Nanobody design against TFB5

The target was general transcription and DNA repair factor IIH subunit TFB5, from Sordariomycetes.

Target sequence: MPKARRGVLIECDPSIKSIIMNIDSENNEYILHDLDDTHLVIQENKIQDLKRKLDDRLKETVQEIERDSDSDRDVKDGKGR

Starting nanobody, numbered sequentially along the chain: QVQLQESGGGLVQAGGSLRLSCKASGIFRDIDVMTWYRQAPGKERELVALIDSEGYTVTVDSVKGRFTISRDNVQNTVYLEMNNLKPEDTAVYYCNAKNYRYGLQYWGQGTQVTVSS

Backbone model:
């Protein structure tokens, strides 16, 4: 049985690809192949770690709004809800 | 300095099979990944399948189970075996080769595949 390096093909728009390229630039540990503007092959054993880091990058700008909004009233310093 | 020569395209009825070949020739260099793309009239070019220097392959979901990519390292040739062809597979198929160390990319001229119903 041949041992082959395994990857996951992902399709994403160029802005998301750019973020992934930035994450990969520090250690070059995620990307097996950079195919075109919307396609990458990511190491299979690294895909979950990459997803986590990507989610963290994307959530940092959104989560500040939702953290304190449990009601659409009584929000003092923001319009929250 | 790598030249890619595609062959094997043609007209086939739905349900039929074709095997495309992409032969790499010219000044010898390591090729890290070979890829098939296709472009139908009025549509953007789309990825179909790839094979890397270690023999790892990927096919896109729309052709998974019907298309198989393989490589003959002695002949420097990559094959795309296409089975159970459908009219939506009609396109010009392009072979692409990349060398990452030198940042080189090569394209073939394309081969027409036409699937009639």
């Amino acid at each position: 049985m041949p041992k082959a390096r395994r990857g996951v093909l992902i399709e994403c728009d160029p802005s998301i690809k750019s973020i992934i390229m930035n994450i990969d630039s520090e250690n070059n540990e995620y990307i097996l192949h950079d195919l075109d503007d919307t396609h990458l092959v990511i190491q299979e054993n690294k895909i979950q770690d990459l997803k986590r880091k990507l989610d963290d990058r994307l959530k940092e700008t959104v989560q500040e709004i939702e953290r304190d909004s449990d009601s659409d009233r009584d929000v003092k310093d923001g319009k929250g809800r | 300095q790598v030249q890619l020569q595609e062959s094997g395209g043609g007209l086939v009825q739905a349900g039929g099979s074709l095997r495309l070949s992409c032969k790499a020739s010219g000044i010898f260099r390591d090729i890290d990944v070979m890829t098939w793309y296709r472009q139908a009239p009025g549509k953007e070019r789309e990825l179909v399948a790839l094979i890397d220097s270690e023999g790892y392959t990927v096919t896109v979901d729309s052709v998974k189970g019907r298309f198989t990519i393989s490589r003959d390292n002695v002949q420097n040739t990559v094959y795309l075996e296409m089975n159970n062809l459908k009219p939506e597979d009609t396109a010009v198929y392009y072979c692409n080769a990349k060398n990452y160390r030198y940042g080189l990319q090569y394209w073939g001229q394309g081969t027409q595949v036409t699937v009639s119903s």

All structures and binding changes here were predicted by computation, not observed in experiments.

In the first round, the M34T and Y56F substitutions enhanced predicted affinity. The binder's Tyr56, in CDR2, had lain against target Arg6, Gly7 and Val41 and hydrogen-bonded to the Gly7 backbone. Phenylalanine, lacking the hydroxyl, kept only the packing with Gly7 and Val41. Position 34 in CDR1 made no lasting contact with either side chain, so the contacts did not explain the gain. Both changes were kept.

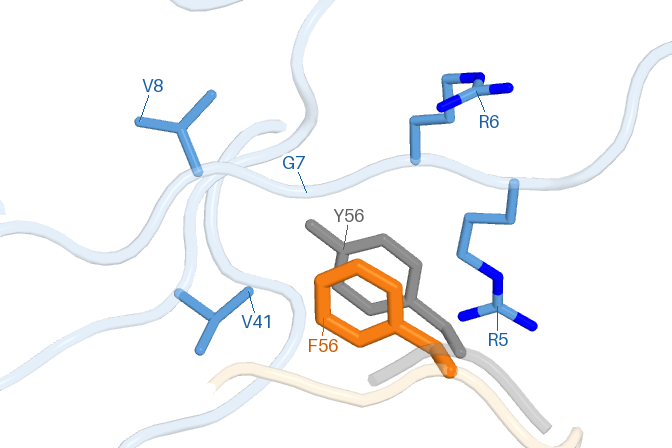
Y56F near target Arg6, Gly7 and Val41, with the old side chain gray, the new one orange and target residues blue. Throughout, dashed lines are the polar contacts of just the one model drawn; only those that persist from model to model count as bonds in the text.

With L50Q and E54D in CDR2, predicted affinity fell sharply. Gln50 met target Leu35 as leucine had, while Asp54 grazed target Lys3 and Arg5. A polar amide may have suited the hydrophobic Leu35 poorly, though the two changes were not separated.

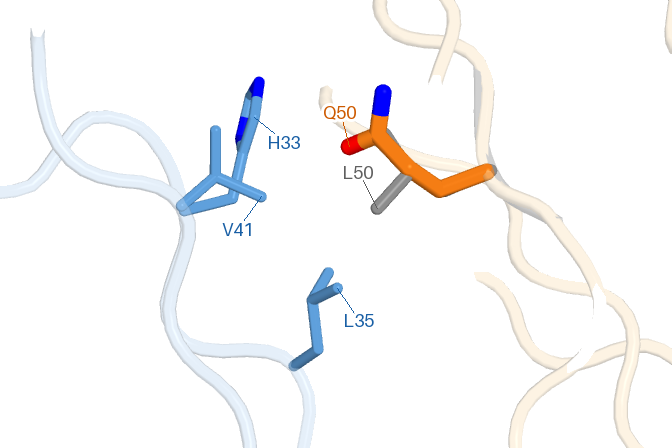
L50Q near target His33, Leu35 and Val41, with the old binder laid onto the new pose.

Applied to the best design so far, Y100T was predicted to be neutral. Tyr100, in CDR3, had rested against target His33 and hydrogen-bonded to it. The shorter threonine lost both interactions, which suggested they were dispensable. The change was not kept.

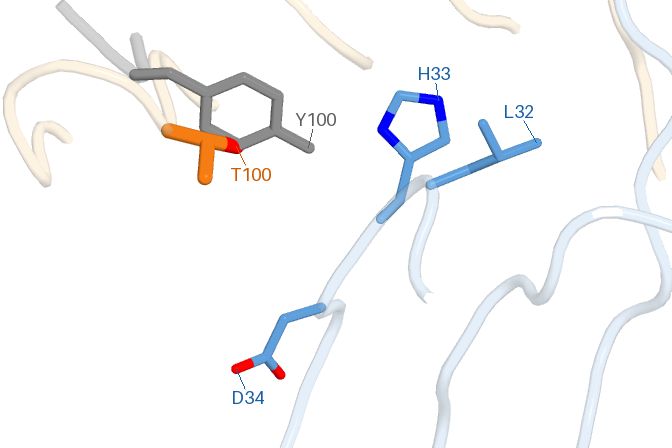
Y100T near target Leu32, His33 and Asp34.

The Y100F variant's modelled grip was looser than before. The ring still met target His33 but lost the hydrogen bond, and the binder's Val33 also lost contact with that histidine. Since threonine had given up the bond harmlessly, a large ring with no polar group may have been the problem.

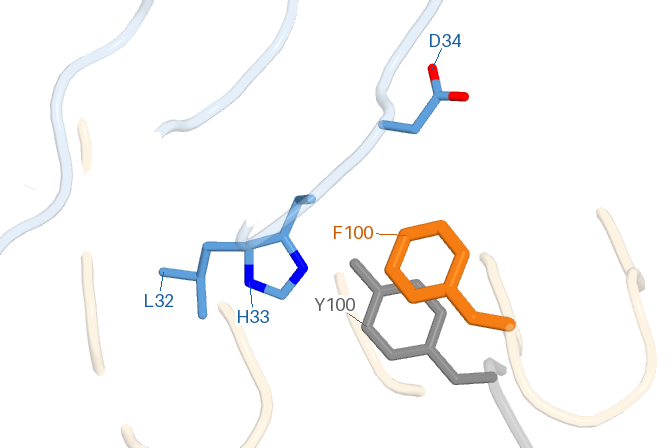
Y100F near target Leu32, His33 and Asp34.

The V58D substitution in CDR2 raised predicted affinity and was kept. Aspartate lay against target Leu9 just as valine had, but its neighbors rearranged. The binder's Leu47 and Leu50 traded target Leu35 for Leu9, and its Thr35 picked up Leu35. A charged group is no natural partner for leucine, so the benefit may have come from this repacking.

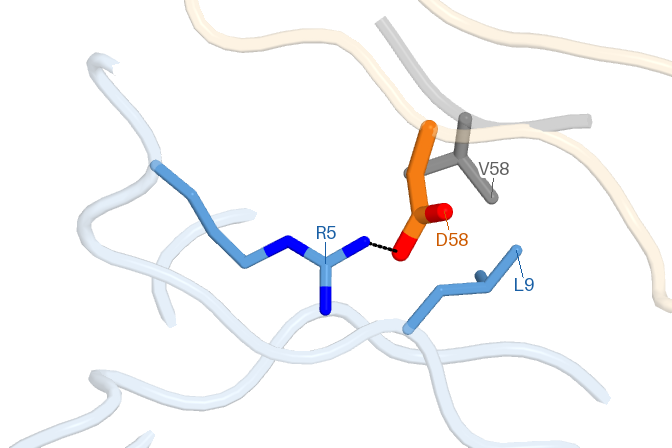
V58D near target Arg5 and Leu9.

When D58P and K98Y were made together, predicted affinity dropped steeply, and the complex could not be modelled reliably. The binder's Asp58 had contacted target Leu9, and Lys98, in CDR3, had touched target Leu35 and hydrogen-bonded to its backbone. Proline could have distorted CDR2, or tyrosine could have been too bulky for the lysine's place.

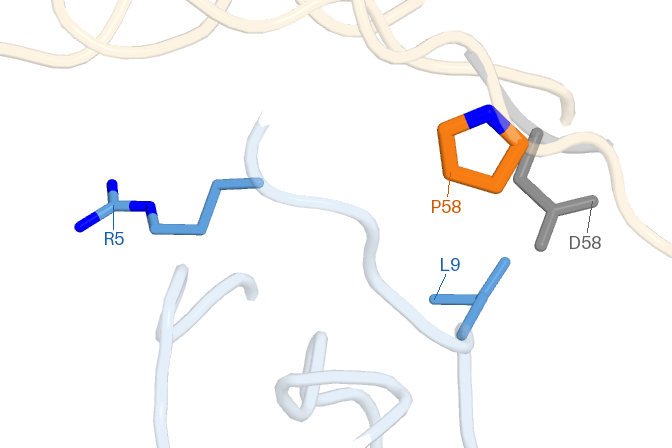
D58P near target Arg5 and Leu9.

L50P with F56V was predicted to be detrimental. The binder's Leu50 had covered target Leu9 and Val41, whereas proline met Leu9 and Leu35. Val56 touched target Arg5 instead of Gly7 and Val41. Both positions thus lost Val41, a plausible cost that a new hydrogen bond from the binder's Asp58 to the Leu9 backbone did not offset.

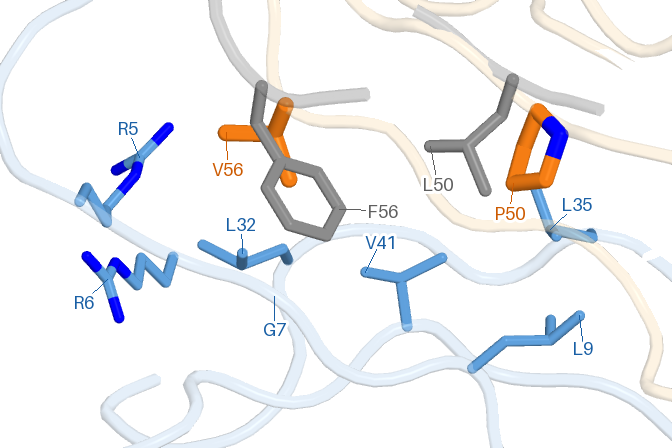
F56V and L50P near target Arg5, Gly7, Leu9, Leu35 and Val41.

The T59S and K98V variant was predicted to hold the target far more loosely. Ser59, in CDR2, brushed target Leu9 as threonine had. Val98 lost the lysine's packing and backbone hydrogen bond with target Leu35, and the binder's Val33 and Thr35 lost that leucine too. Removing the long hydrogen-bond donor seemed the likelier cause, though it was not tested alone.

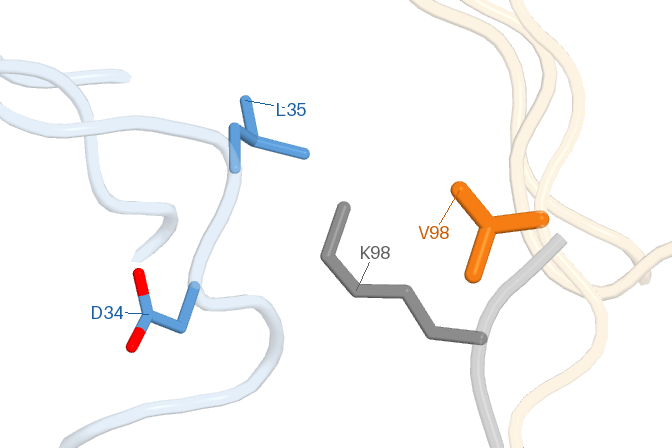
K98V near target Asp34 and Leu35.

The D32V and L50V substitutions left predicted affinity about the same and were not kept. Binder position 32, in CDR1, only skimmed target His33 before and after. Val50 retained target Leu9 and exchanged Val41 for Leu35, while the binder's Asp58 bonded to the Leu9 backbone. A smaller aliphatic side chain appeared tolerable on this hydrophobic patch.

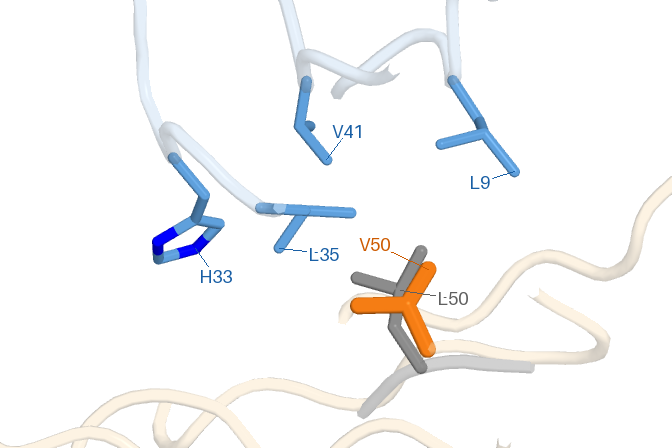
L50V near target Leu9, His33, Leu35 and Val41.

With D58G and Y100F, computed affinity fell a long way. Gly58, having no side chain, hardly reached target Leu9. Phe100 lay against target His33 and Asp34 without the hydrogen bond. Y100F had already been unfavorable alone in an earlier design, and the weakened Leu9 contact may have added to the loss.

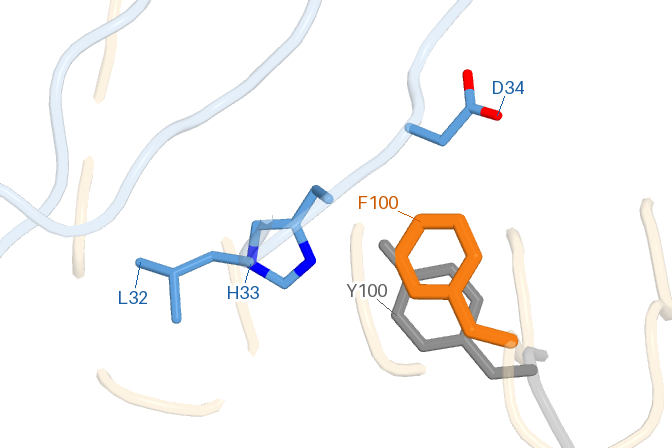
Y100F near target Leu32, His33 and Asp34.

D30G, in CDR1, was predicted to harm binding. Neither residue had a stable target contact, and the binder's Tyr100 even gained a hydrogen bond to the backbone of target Asp34. The contacts did not account for the result, although glycine may have made the loop more flexible.

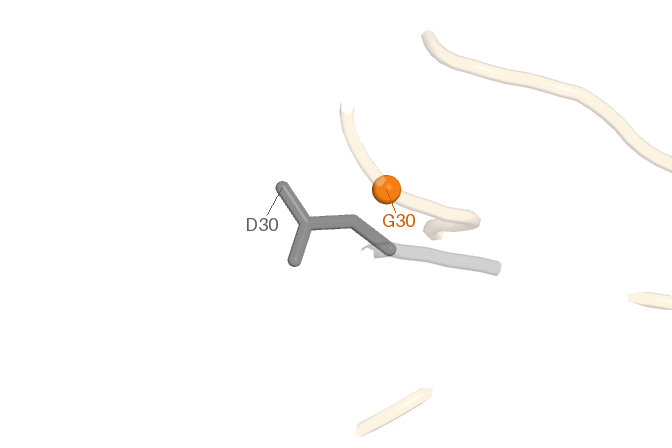
D30G, with no target residue close enough to be drawn.

The predicted grip of the D52E and Y100N variant was much looser, with no dependable binding arrangement. The binder's Asp52, in CDR2, and Tyr100 had each touched target His33 and hydrogen-bonded to it. Because Y100T had been tolerated, suspicion fell more on the extra length of Glu52, but neither change was isolated.

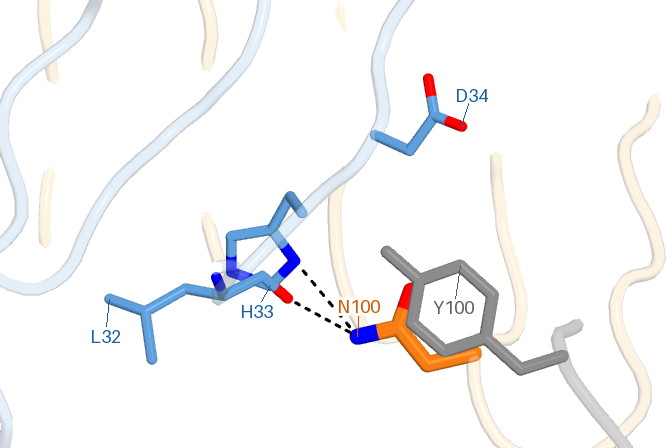
Y100N near target Leu32, His33 and Asp34.

The F56Y and N99E substitutions greatly reduced predicted affinity. Glu99, at a CDR3 position previously without steady contact, formed a salt bridge with target Lys51, and the binder shifted. Residue 56 lost target Gly7 and Val41, Asp58 lost target Leu9, and Lys98 lost its bond to the target's Leu35 backbone. The new charge pair apparently came at the expense of the established interface.

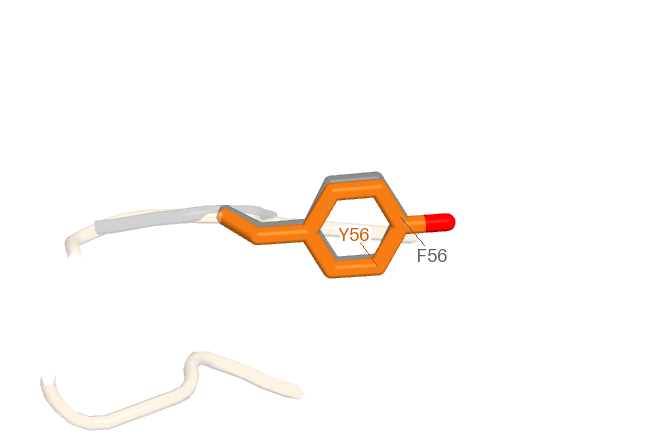
F56Y, with the old binder laid onto the new pose and no target residue close enough to be drawn.

The binder was next modified through D58Q, and its predicted affinity fell. Glutamine contacted target Leu9 as aspartate had, so the contacts gave no explanation. Aspartate's shorter length or negative charge may have mattered.

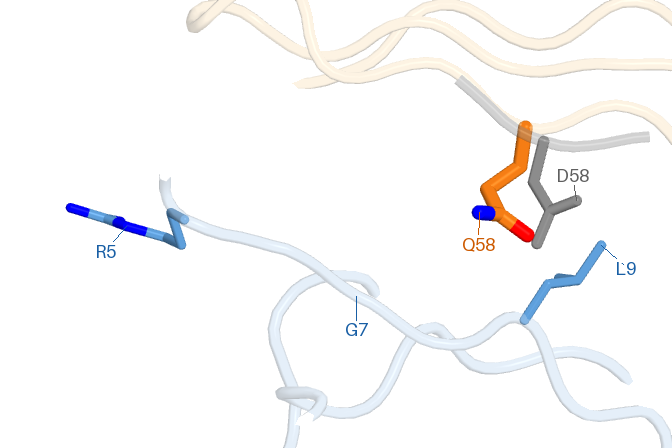
D58Q near target Arg5, Gly7 and Leu9.

E54Y with F56Y was predicted to be beneficial, and both were kept. The binder's Glu54 had made no lasting contact, but Tyr54 settled against target Arg5, whose long, flat-ended side chain suits an aromatic ring. The restored Tyr56 retained target Gly7 and Val41 and regained the Gly7 backbone hydrogen bond. Either could have helped. This also suggested that Glu99, rather than Tyr56, had driven the earlier shift.

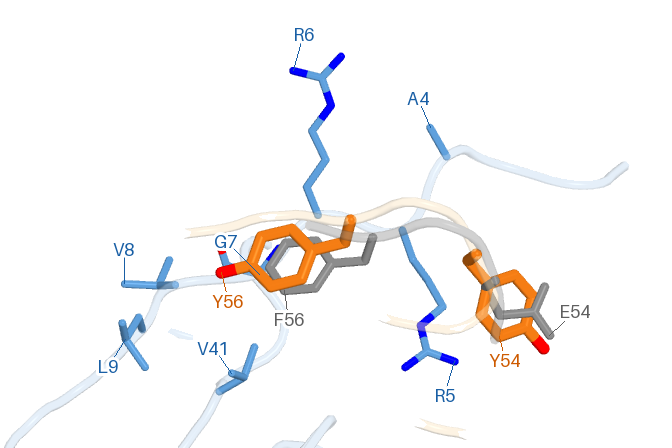
F56Y and E54Y near target Arg5, Gly7 and Val41.

The Y102R variant's modelled grip was about as tight as that of the best design so far, and it was set aside. This CDR3 position stayed clear of the target with either residue, though the binder's Lys98 regained packing against target Leu35.

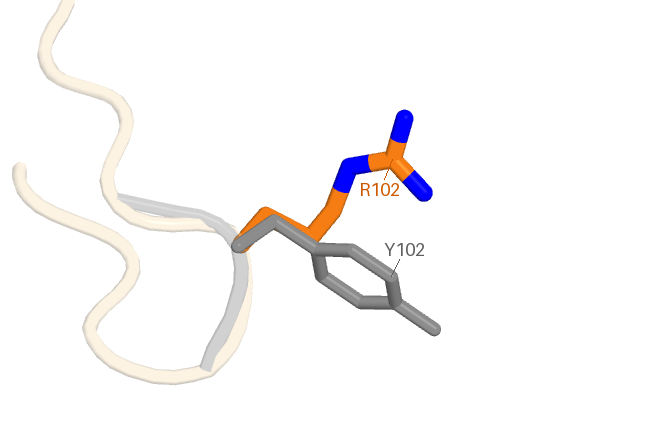
Y102R, with the old binder laid onto the new pose and no target residue close enough to be drawn.

The R29S substitution in CDR1 was neutral for predicted affinity and was not kept. Neither arginine nor serine engaged the target steadily, consistent with a position outside the interface.

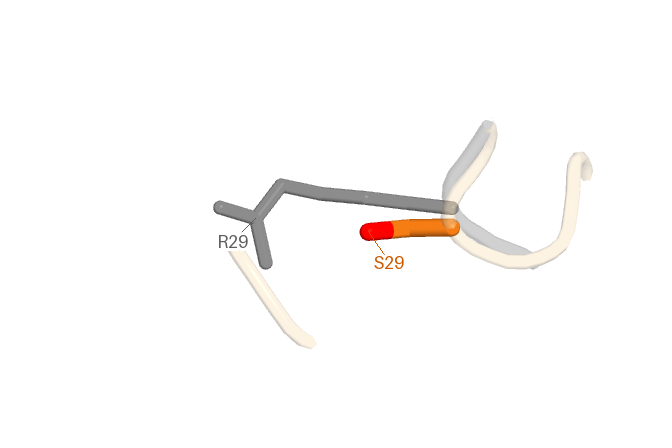
R29S, with no target residue close enough to be drawn.

With D32I and T59I, predicted affinity declined. The binder's Ile32 only brushed target His33, like the aspartate before it, and Ile59 lost threonine's faint contact with target Leu9. The added hydrophobic bulk found no partner, but such small contact differences did not clearly explain the decline.

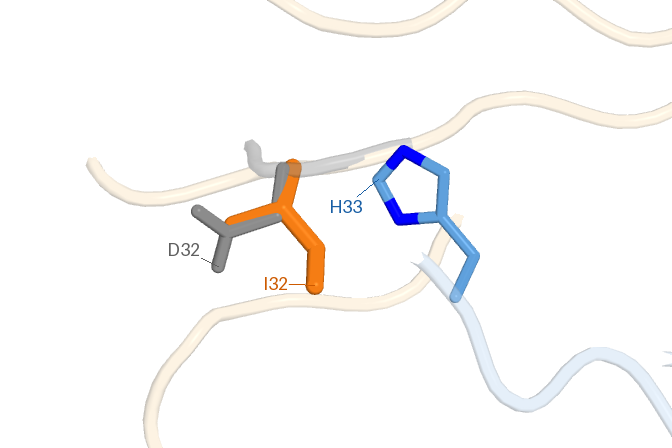
D32I near target His33.

L50G with Y100F was predicted to be highly detrimental, leaving no reliable model of the complex. Glycine removed the binder side chain that had covered target Leu9 and Val41, and phenylalanine removed the hydroxyl available to target His33. A cavity at position 50 may have compounded the cost of Y100F.

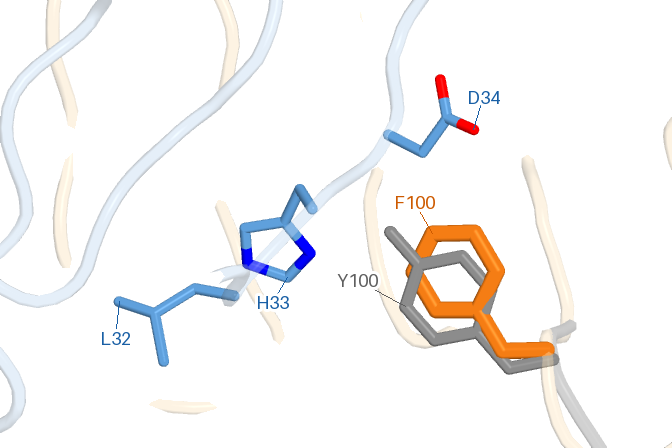
Y100F near target Leu32, His33 and Asp34, with the variant laid onto the earlier design's pose.

The best design overall carried M34T, E54Y and V58D, with position 56 back at its original tyrosine. It was predicted to bind far better than the starting nanobody, and its interface was modelled with moderate confidence.

Final sequence: QVQLQESGGGLVQAGGSLRLSCKASGIFRDIDVTTWYRQAPGKERELVALIDSYGYTDTVDSVKGRFTISRDNVQNTVYLEMNNLKPEDTAVYYCNAKNYRYGLQYWGQGTQVTVSS

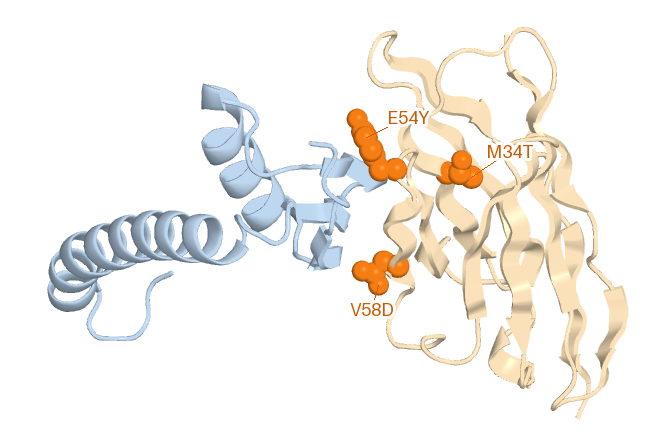
The final complex, with the target pale blue, the binder pale orange and side chains that differ from the start as orange spheres.

The predictions favored a binder that covered the target's hydrophobic strand residues and hydrogen-bonded to the exposed backbone beside them. Around target Leu9 and Val41, that meant the binder's Leu47, an aliphatic residue at 50 and an aromatic ring at 56, where tyrosine could also bond to target Gly7. Aspartate was preferred at binder position 58 over valine or glutamine, and the favored design placed Tyr54 against target Arg5. On the neighboring stretch, the binder's Asp52 and Tyr100 bonded to target His33, Lys98 to the Leu35 backbone, and framework Tyr37 to Asp36 and the Leu35 backbone. Tyr37 and Leu47 were never varied.

The predictions disfavored phenylalanine at binder position 100, although threonine was tolerated, as well as glycine at 30. On the weaker evidence of paired changes, they also argued against glutamine, proline or glycine at 50, proline or glycine at 58, lengthening Asp52, replacing Lys98, and an acidic residue at 99 that might draw the binder away from this site.